The target is multifunctional methyltransferase subunit TRM112-like protein.

Target sequence: MKLLTHNMLTSHVKGVTKGYPLLIKATEVKVNQLDFNPQFVSRMIPKLEWGALVQAAEDLGYRQDLPGELIADYEQNEEFLKKVHRVLLEVEVMEGCLKCPESGREFPITKGIPNMLLNEDDA

Starting binder sequence: GFREILLNFLKILIKRMAKIFLNDDDDDDVDDDEKLEKVLQPIIYIVHIQFGDEFSDDLIRRIFRKVQ

All structures and binding effects described here are predicted by computation; none has been measured.

Q: Up, down or flat: predicted binding after L6A, K38L and Q50R?

A: Far down, so the starting design stays. There, the binder's Gln50 hydrogen-bonds to the target's Thr5 and Lys2 backbone, Leu6 rests against target Ile113, and Lys38 only grazes target Arg43. The variant cannot be placed reliably, so its contacts are unknown. A long, charged arginine may fit poorly at the glutamine's site, but the substitutions cannot be judged separately.

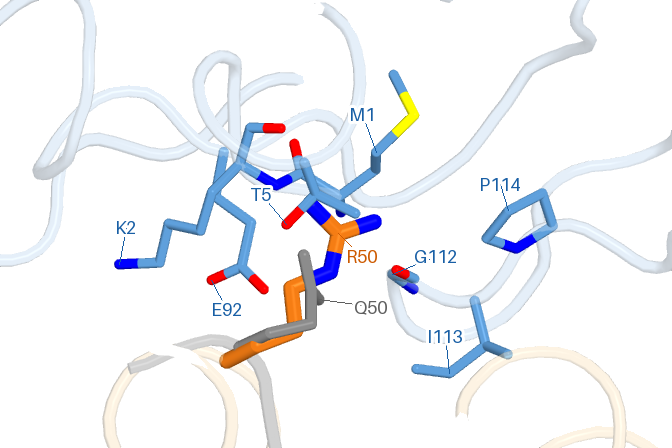
Q50R overlaid on the earlier pose, with the old side chain gray, the new one orange and target residues, including Lys2 and Thr5, blue. These views use one predicted model apiece and draw its polar contacts as dashes; the text goes by what most predictions agree on, which may be fewer bonds.

Q: Is the F2R, M17R, K19F variant predicted to be affinity-enhancing, affinity-reducing or neutral?

A: Strongly affinity-reducing. In the binder's first helix, Phe2 lies against target Thr110, Lys111 and Ile113, and Met17 against target Met8. Neither arginine keeps a lasting contact, the new Phe19 merely brushes target Lys47, and the binder shifts position. Putting charges in place of two hydrophobic contacts is a likely cause.

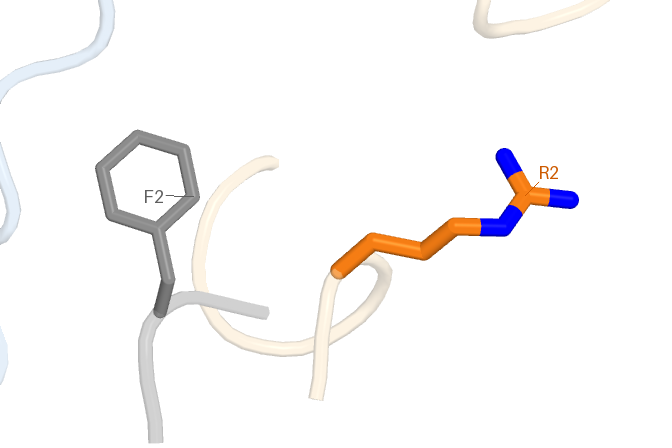
F2R, with the old binder overlaid on the new pose and no target residue near enough to draw.

Q: If we introduce I5E, L6F and I20E, should we expect the binder to improve?

A: No, expect a steep decline. Binder Glu5 keeps the contact with target Asn115 and adds a hydrogen bond, and Phe6 still meets target Ile113, though Phe2 no longer does. Where binder Ile20 lay against target Met8 and Lys47, glutamate only skims the lysine. The lost nonpolar contacts may outweigh the new bond.

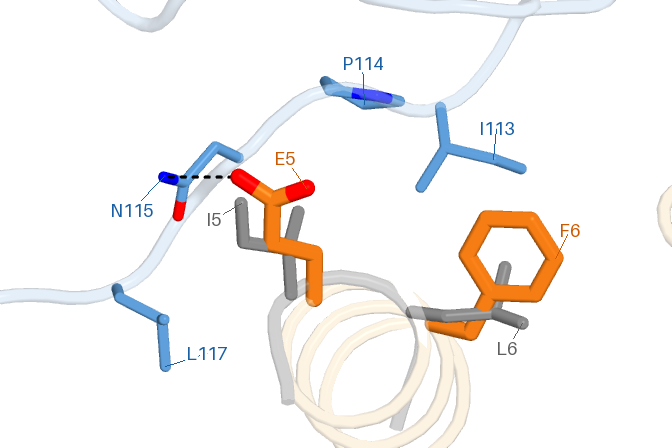
I5E and L6F near target Ile113, Pro114, Asn115 and Leu117.

Q: What do F2M, R16K and I49E do to modelled binding?

A: They weaken it. Binder Met2 retains just a faint touch on target Thr110, and Lys16 loses the arginine's hydrogen bond to the target's Met8 backbone. In the second helix, Glu49 forms a salt bridge and a backbone hydrogen bond with target Lys2, but gives up the isoleucine's contact with target Leu89. Both replacements of Phe2 shed contacts, suggesting that its broad ring suits the site.

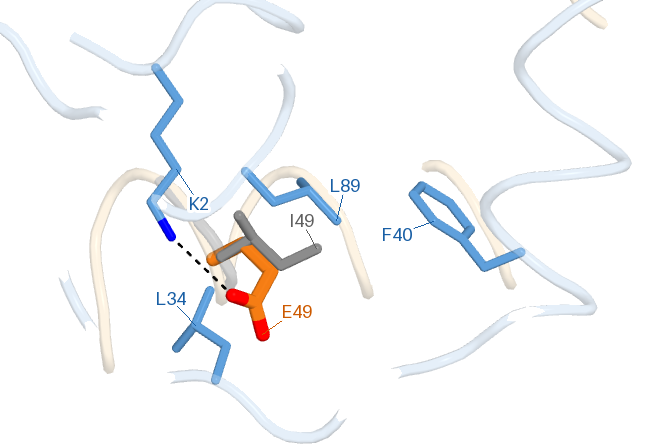
I49E among target Lys2, Leu34, Phe40 and Leu89.

Q: Does predicted binding go up, go down or stay flat with I5F, F9M and D24P?

A: Down. Binder Phe5 now reaches target Ile113, while Phe2 loses that residue and Thr110. Binder Met9 keeps most of the phenylalanine's partners but exchanges target Leu9 for Asn115, and Pro24 in the binder's loop drops the salt bridge to target Lys47. The larger residue at position 5 may displace Phe2, though this remains an inference.

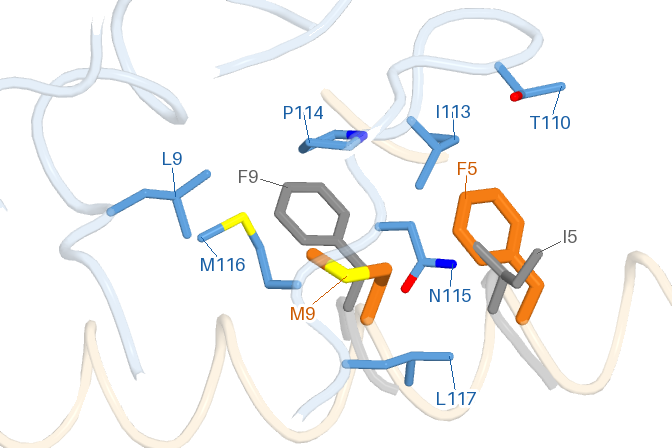
F9M and I5F beside target Leu9 and the stretch from Ile113 to Leu117.

Q: How would you classify the expected effect of Y45M, Q50D and F51M on affinity?

A: Affinity-reducing. Binder Met45 still touches target Phe40 but lacks the tyrosine's hydrogen bond to target Asn37. Asp50 preserves the bonds to target Lys2 and Thr5, and Met51 stays on target Ile113. Binder Leu13 and Arg16 also lose some packing. Keeping the same partners may not be enough when two aromatic rings go and a charge arrives.

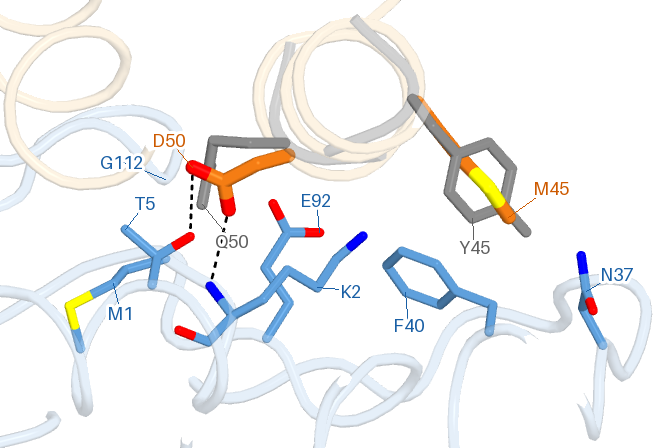
Q50D and Y45M with target Lys2, Thr5, Asn37 and Phe40.

Q: Should we expect L6V and F51H to improve the binder?

A: No, a decline is predicted, and the starting design remains the best design so far. Binder Val6 maintains the contact with target Ile113, but His51 hardly reaches it, and binder Leu13, Ile46 and Gln50 each lose some packing. Histidine, smaller and more polar than phenylalanine, probably covers an isoleucine less well.

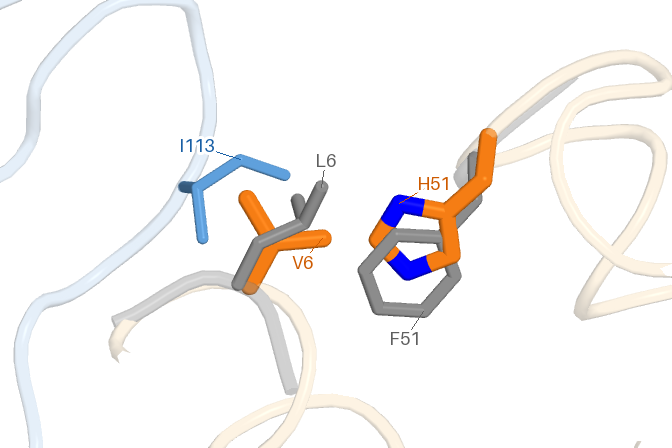
L6V and F51H next to target Ile113.

Q: What is the predicted effect of F9L and I49V on binding?

A: They strengthen it, and both carry forward in the new best design so far. Binder Leu9 keeps target Leu9 and Pro114 while releasing Ile113 and Met116. Binder Val49 stays against target Lys2 and swaps Leu89 for Leu34. Elsewhere, binder Leu13 gains target Met8 and Phe21 gains target Arg43, while a few other contacts lapse. Smaller hydrophobic side chains may let the helices settle better, but the contacts give no clear explanation.

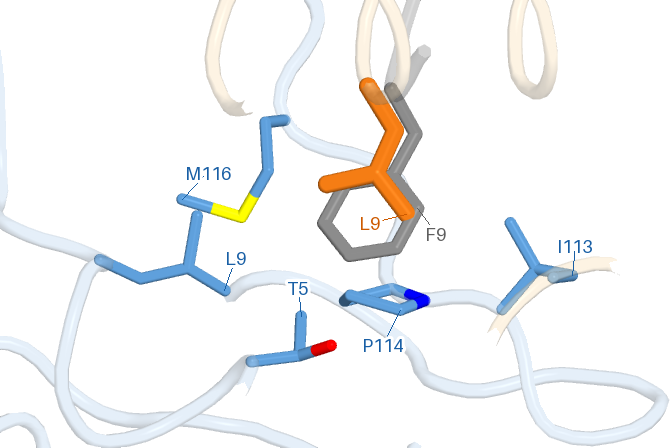
F9L with target Thr5, Leu9, Ile113, Pro114 and Met116.

Q: Up, down or flat: computed binding after I5V and D24G?

A: Flat, so neither is kept. Binder Val5 holds target Asn115 but no longer reaches Leu117, and Gly24 gives up the salt bridge to target Lys47. Neither lost contact appears essential.

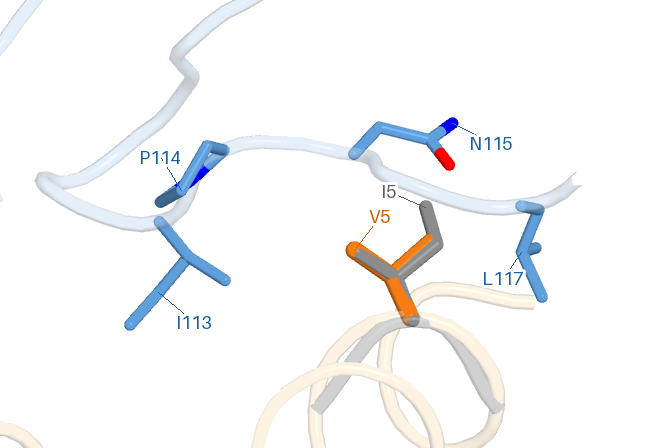
I5V near target Asn115 and Leu117.

Q: Is the L6Q, D24A, P42D variant expected to enhance affinity, reduce it or be neutral?

A: Enhance it, and this variant becomes the best design so far. Binder Asp42 touches target Phe40 as the proline did and adds a salt bridge to target Arg43. Ala24 cannot pair with target Lys47, but the binder's Asp26 takes over, and Gln6 keeps the leucine's contact with target Ile113. Binder Ile46 also regains target Met44, although Phe21 and Lys38 leave Arg43. The new charge pair is a plausible source of the gain, but it is not tested alone.

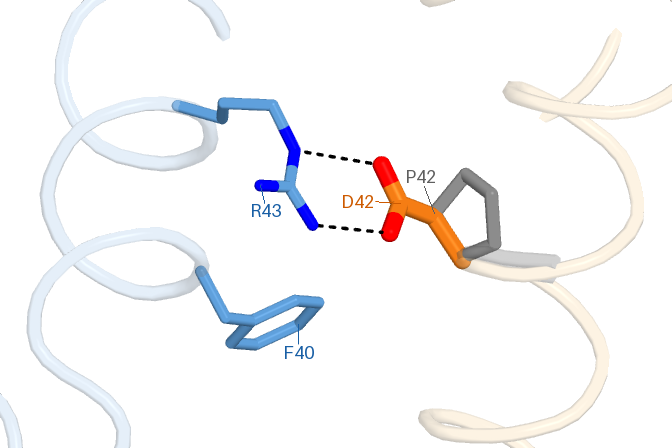
P42D beside target Phe40 and Arg43.

Q: If we introduce I12L, Q41G and V49I, should we expect an improvement?

A: No, expect no meaningful change, and none is kept. Binder Leu12 meets target Met116 just as isoleucine did, and position 41 makes no lasting contact either way. Restoring Ile49 adds target Leu89 to Lys2 and Leu34 without evident benefit, so either branched hydrophobic residue seems acceptable there.

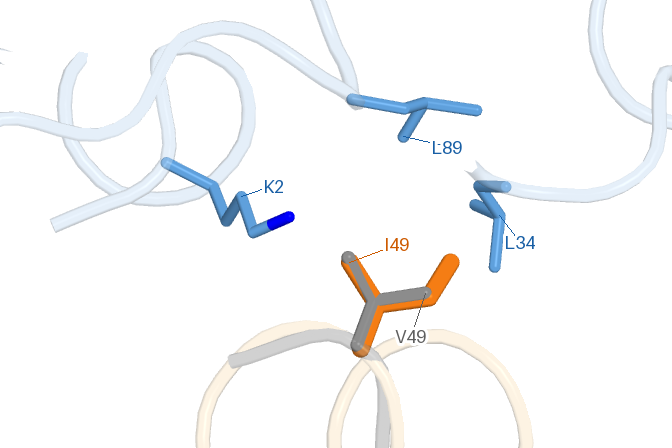
V49I with target Lys2, Leu34 and Leu89.

Q: What do I14V, D25P and V30E do to predicted binding?

A: Nothing notable. Binder position 14 in the first helix and positions 25 and 30 in the loop have no stable contact with the target before or after. The salt bridge from binder Asp26 to target Lys47 disappears, again suggesting that a charge partner for this lysine is optional.

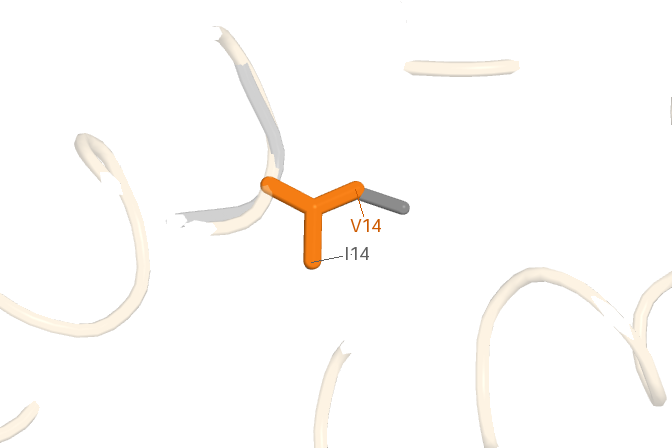
I14V, with no target residue within drawing range.

Q: Up, down or flat: modelled binding after E4M and Q41G?

A: Flat. Binder Glu4 rests against target Leu117, whereas methionine only brushes it despite being more hydrophobic. Position 41 again stays clear of the target. The contact at position 4 probably contributes little.

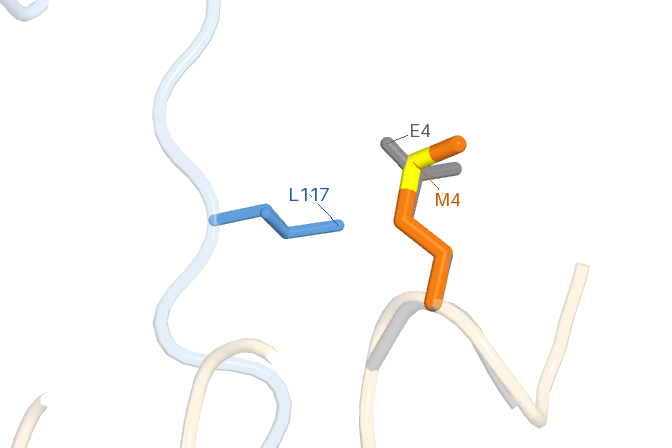
E4M beside target Leu117.

Q: How would you classify the I14V, D33E variant's predicted effect on affinity?

A: Neutral. Both are conservative substitutions at binder positions that do not engage the target. Target Lys47 loses its salt bridge with binder Asp26 and gains a contact with Ala24, with no apparent net effect.

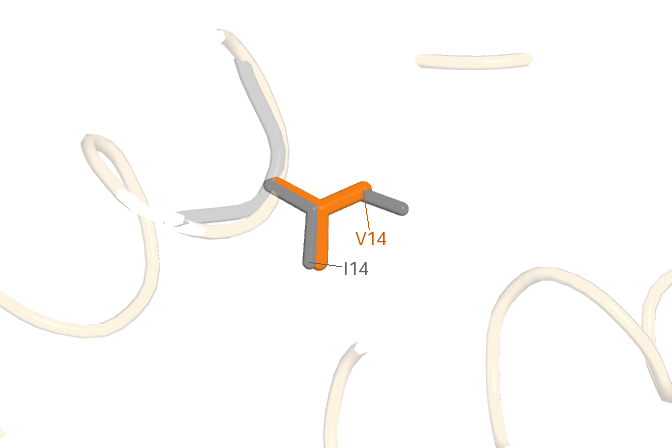
I14V, which has no target residue close enough to show.

Q: Should we expect I12L, I14V and K38R to improve the binder?

A: No, expect about the same binding. Binder Leu12 keeps target Met116, and Val14 remains out of contact. Arg38 reaches target Arg43, which the lysine did not, but brings two positive charges together, so repulsion may offset the added contact.

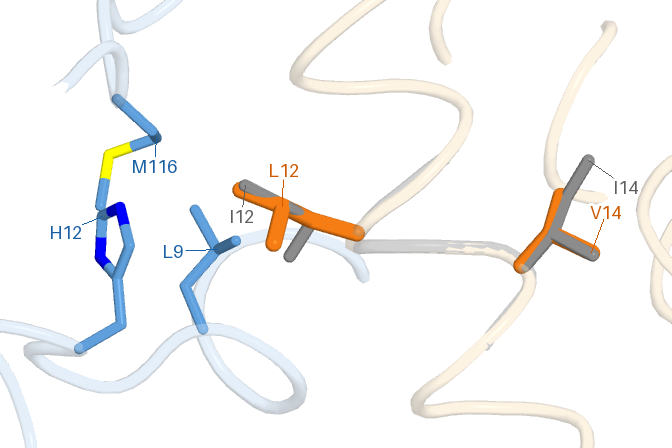
I12L and I14V, shown with target Leu9, His12 and Met116.

Q: What do I12L and K38R, without I14V, do to computed binding?

A: Binding holds steady, and the best design so far stays. Binder Leu12 again lies against target Met116, while Arg38 now only grazes target Arg43. The matching outcomes suggest that I14V matters little and that Arg38 offers nothing dependable.

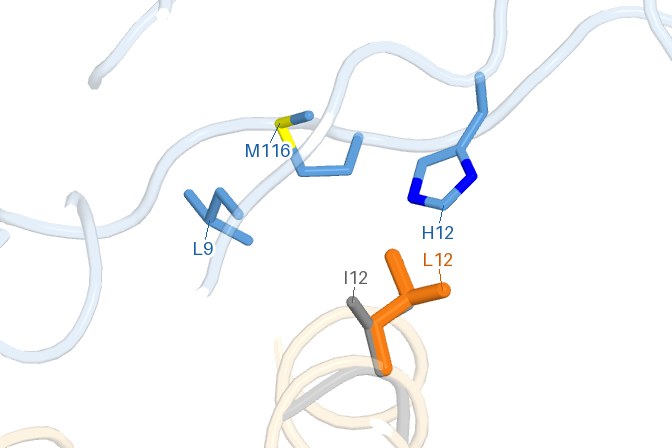
I12L near target Leu9, His12 and Met116.

Q: Which design is best overall?

A: The one that combines F9L and I49V with L6Q, D24A and P42D. It is predicted to bind better than the starting design, and its interface is modelled with confidence.

Final binder sequence: GFREIQLNLLKILIKRMAKIFLNADDDDDVDDDEKLEKVLQDIIYIVHVQFGDEFSDDLIRRIFRKVQ

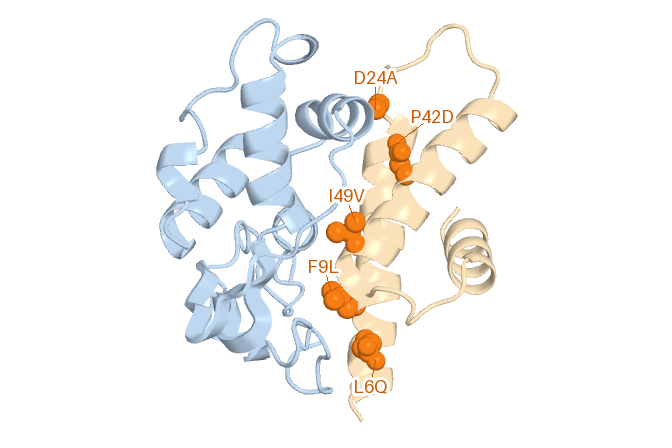
The final complex, with the target pale blue, the binder pale orange and side chains that differ from the start as orange spheres.

Q: What does this target want from a binder?

A: The predictions favor a largely hydrophobic face across two helices, although every variant changes several residues, so preferences at single positions are inferred. On the binder, they favor phenylalanine at positions 2 and 51 against target Ile113, leucine at 9 against target Leu9 and Pro114, and nonpolar Leu13, Met17 and Ile20 around target Met8. Binder Phe21, Tyr45 and Ile46 together cover target Phe40 and Met44. Valine or isoleucine suits positions 5 and 49, and isoleucine or leucine suits 12.

Among polar binder residues, the predictions favor Gln50, which hydrogen-bonds to target Thr5 and the backbones of Lys2 and Gly112, and Asp42 opposite target Arg43. Glutamine is accommodated at position 6, a salt bridge to target Lys47 appears dispensable, and binder positions 4, 14, 25, 30, 33 and 41 tolerate the changes tried.

They disfavor variants that put a charge at binder positions 2, 5, 17, 20, 49 or 50, add bulky rings at 5 or 6, or remove the rings at 2, 45 or 51. In these models, a new hydrogen bond or salt bridge does not rescue a variant that gives up important hydrophobic contacts.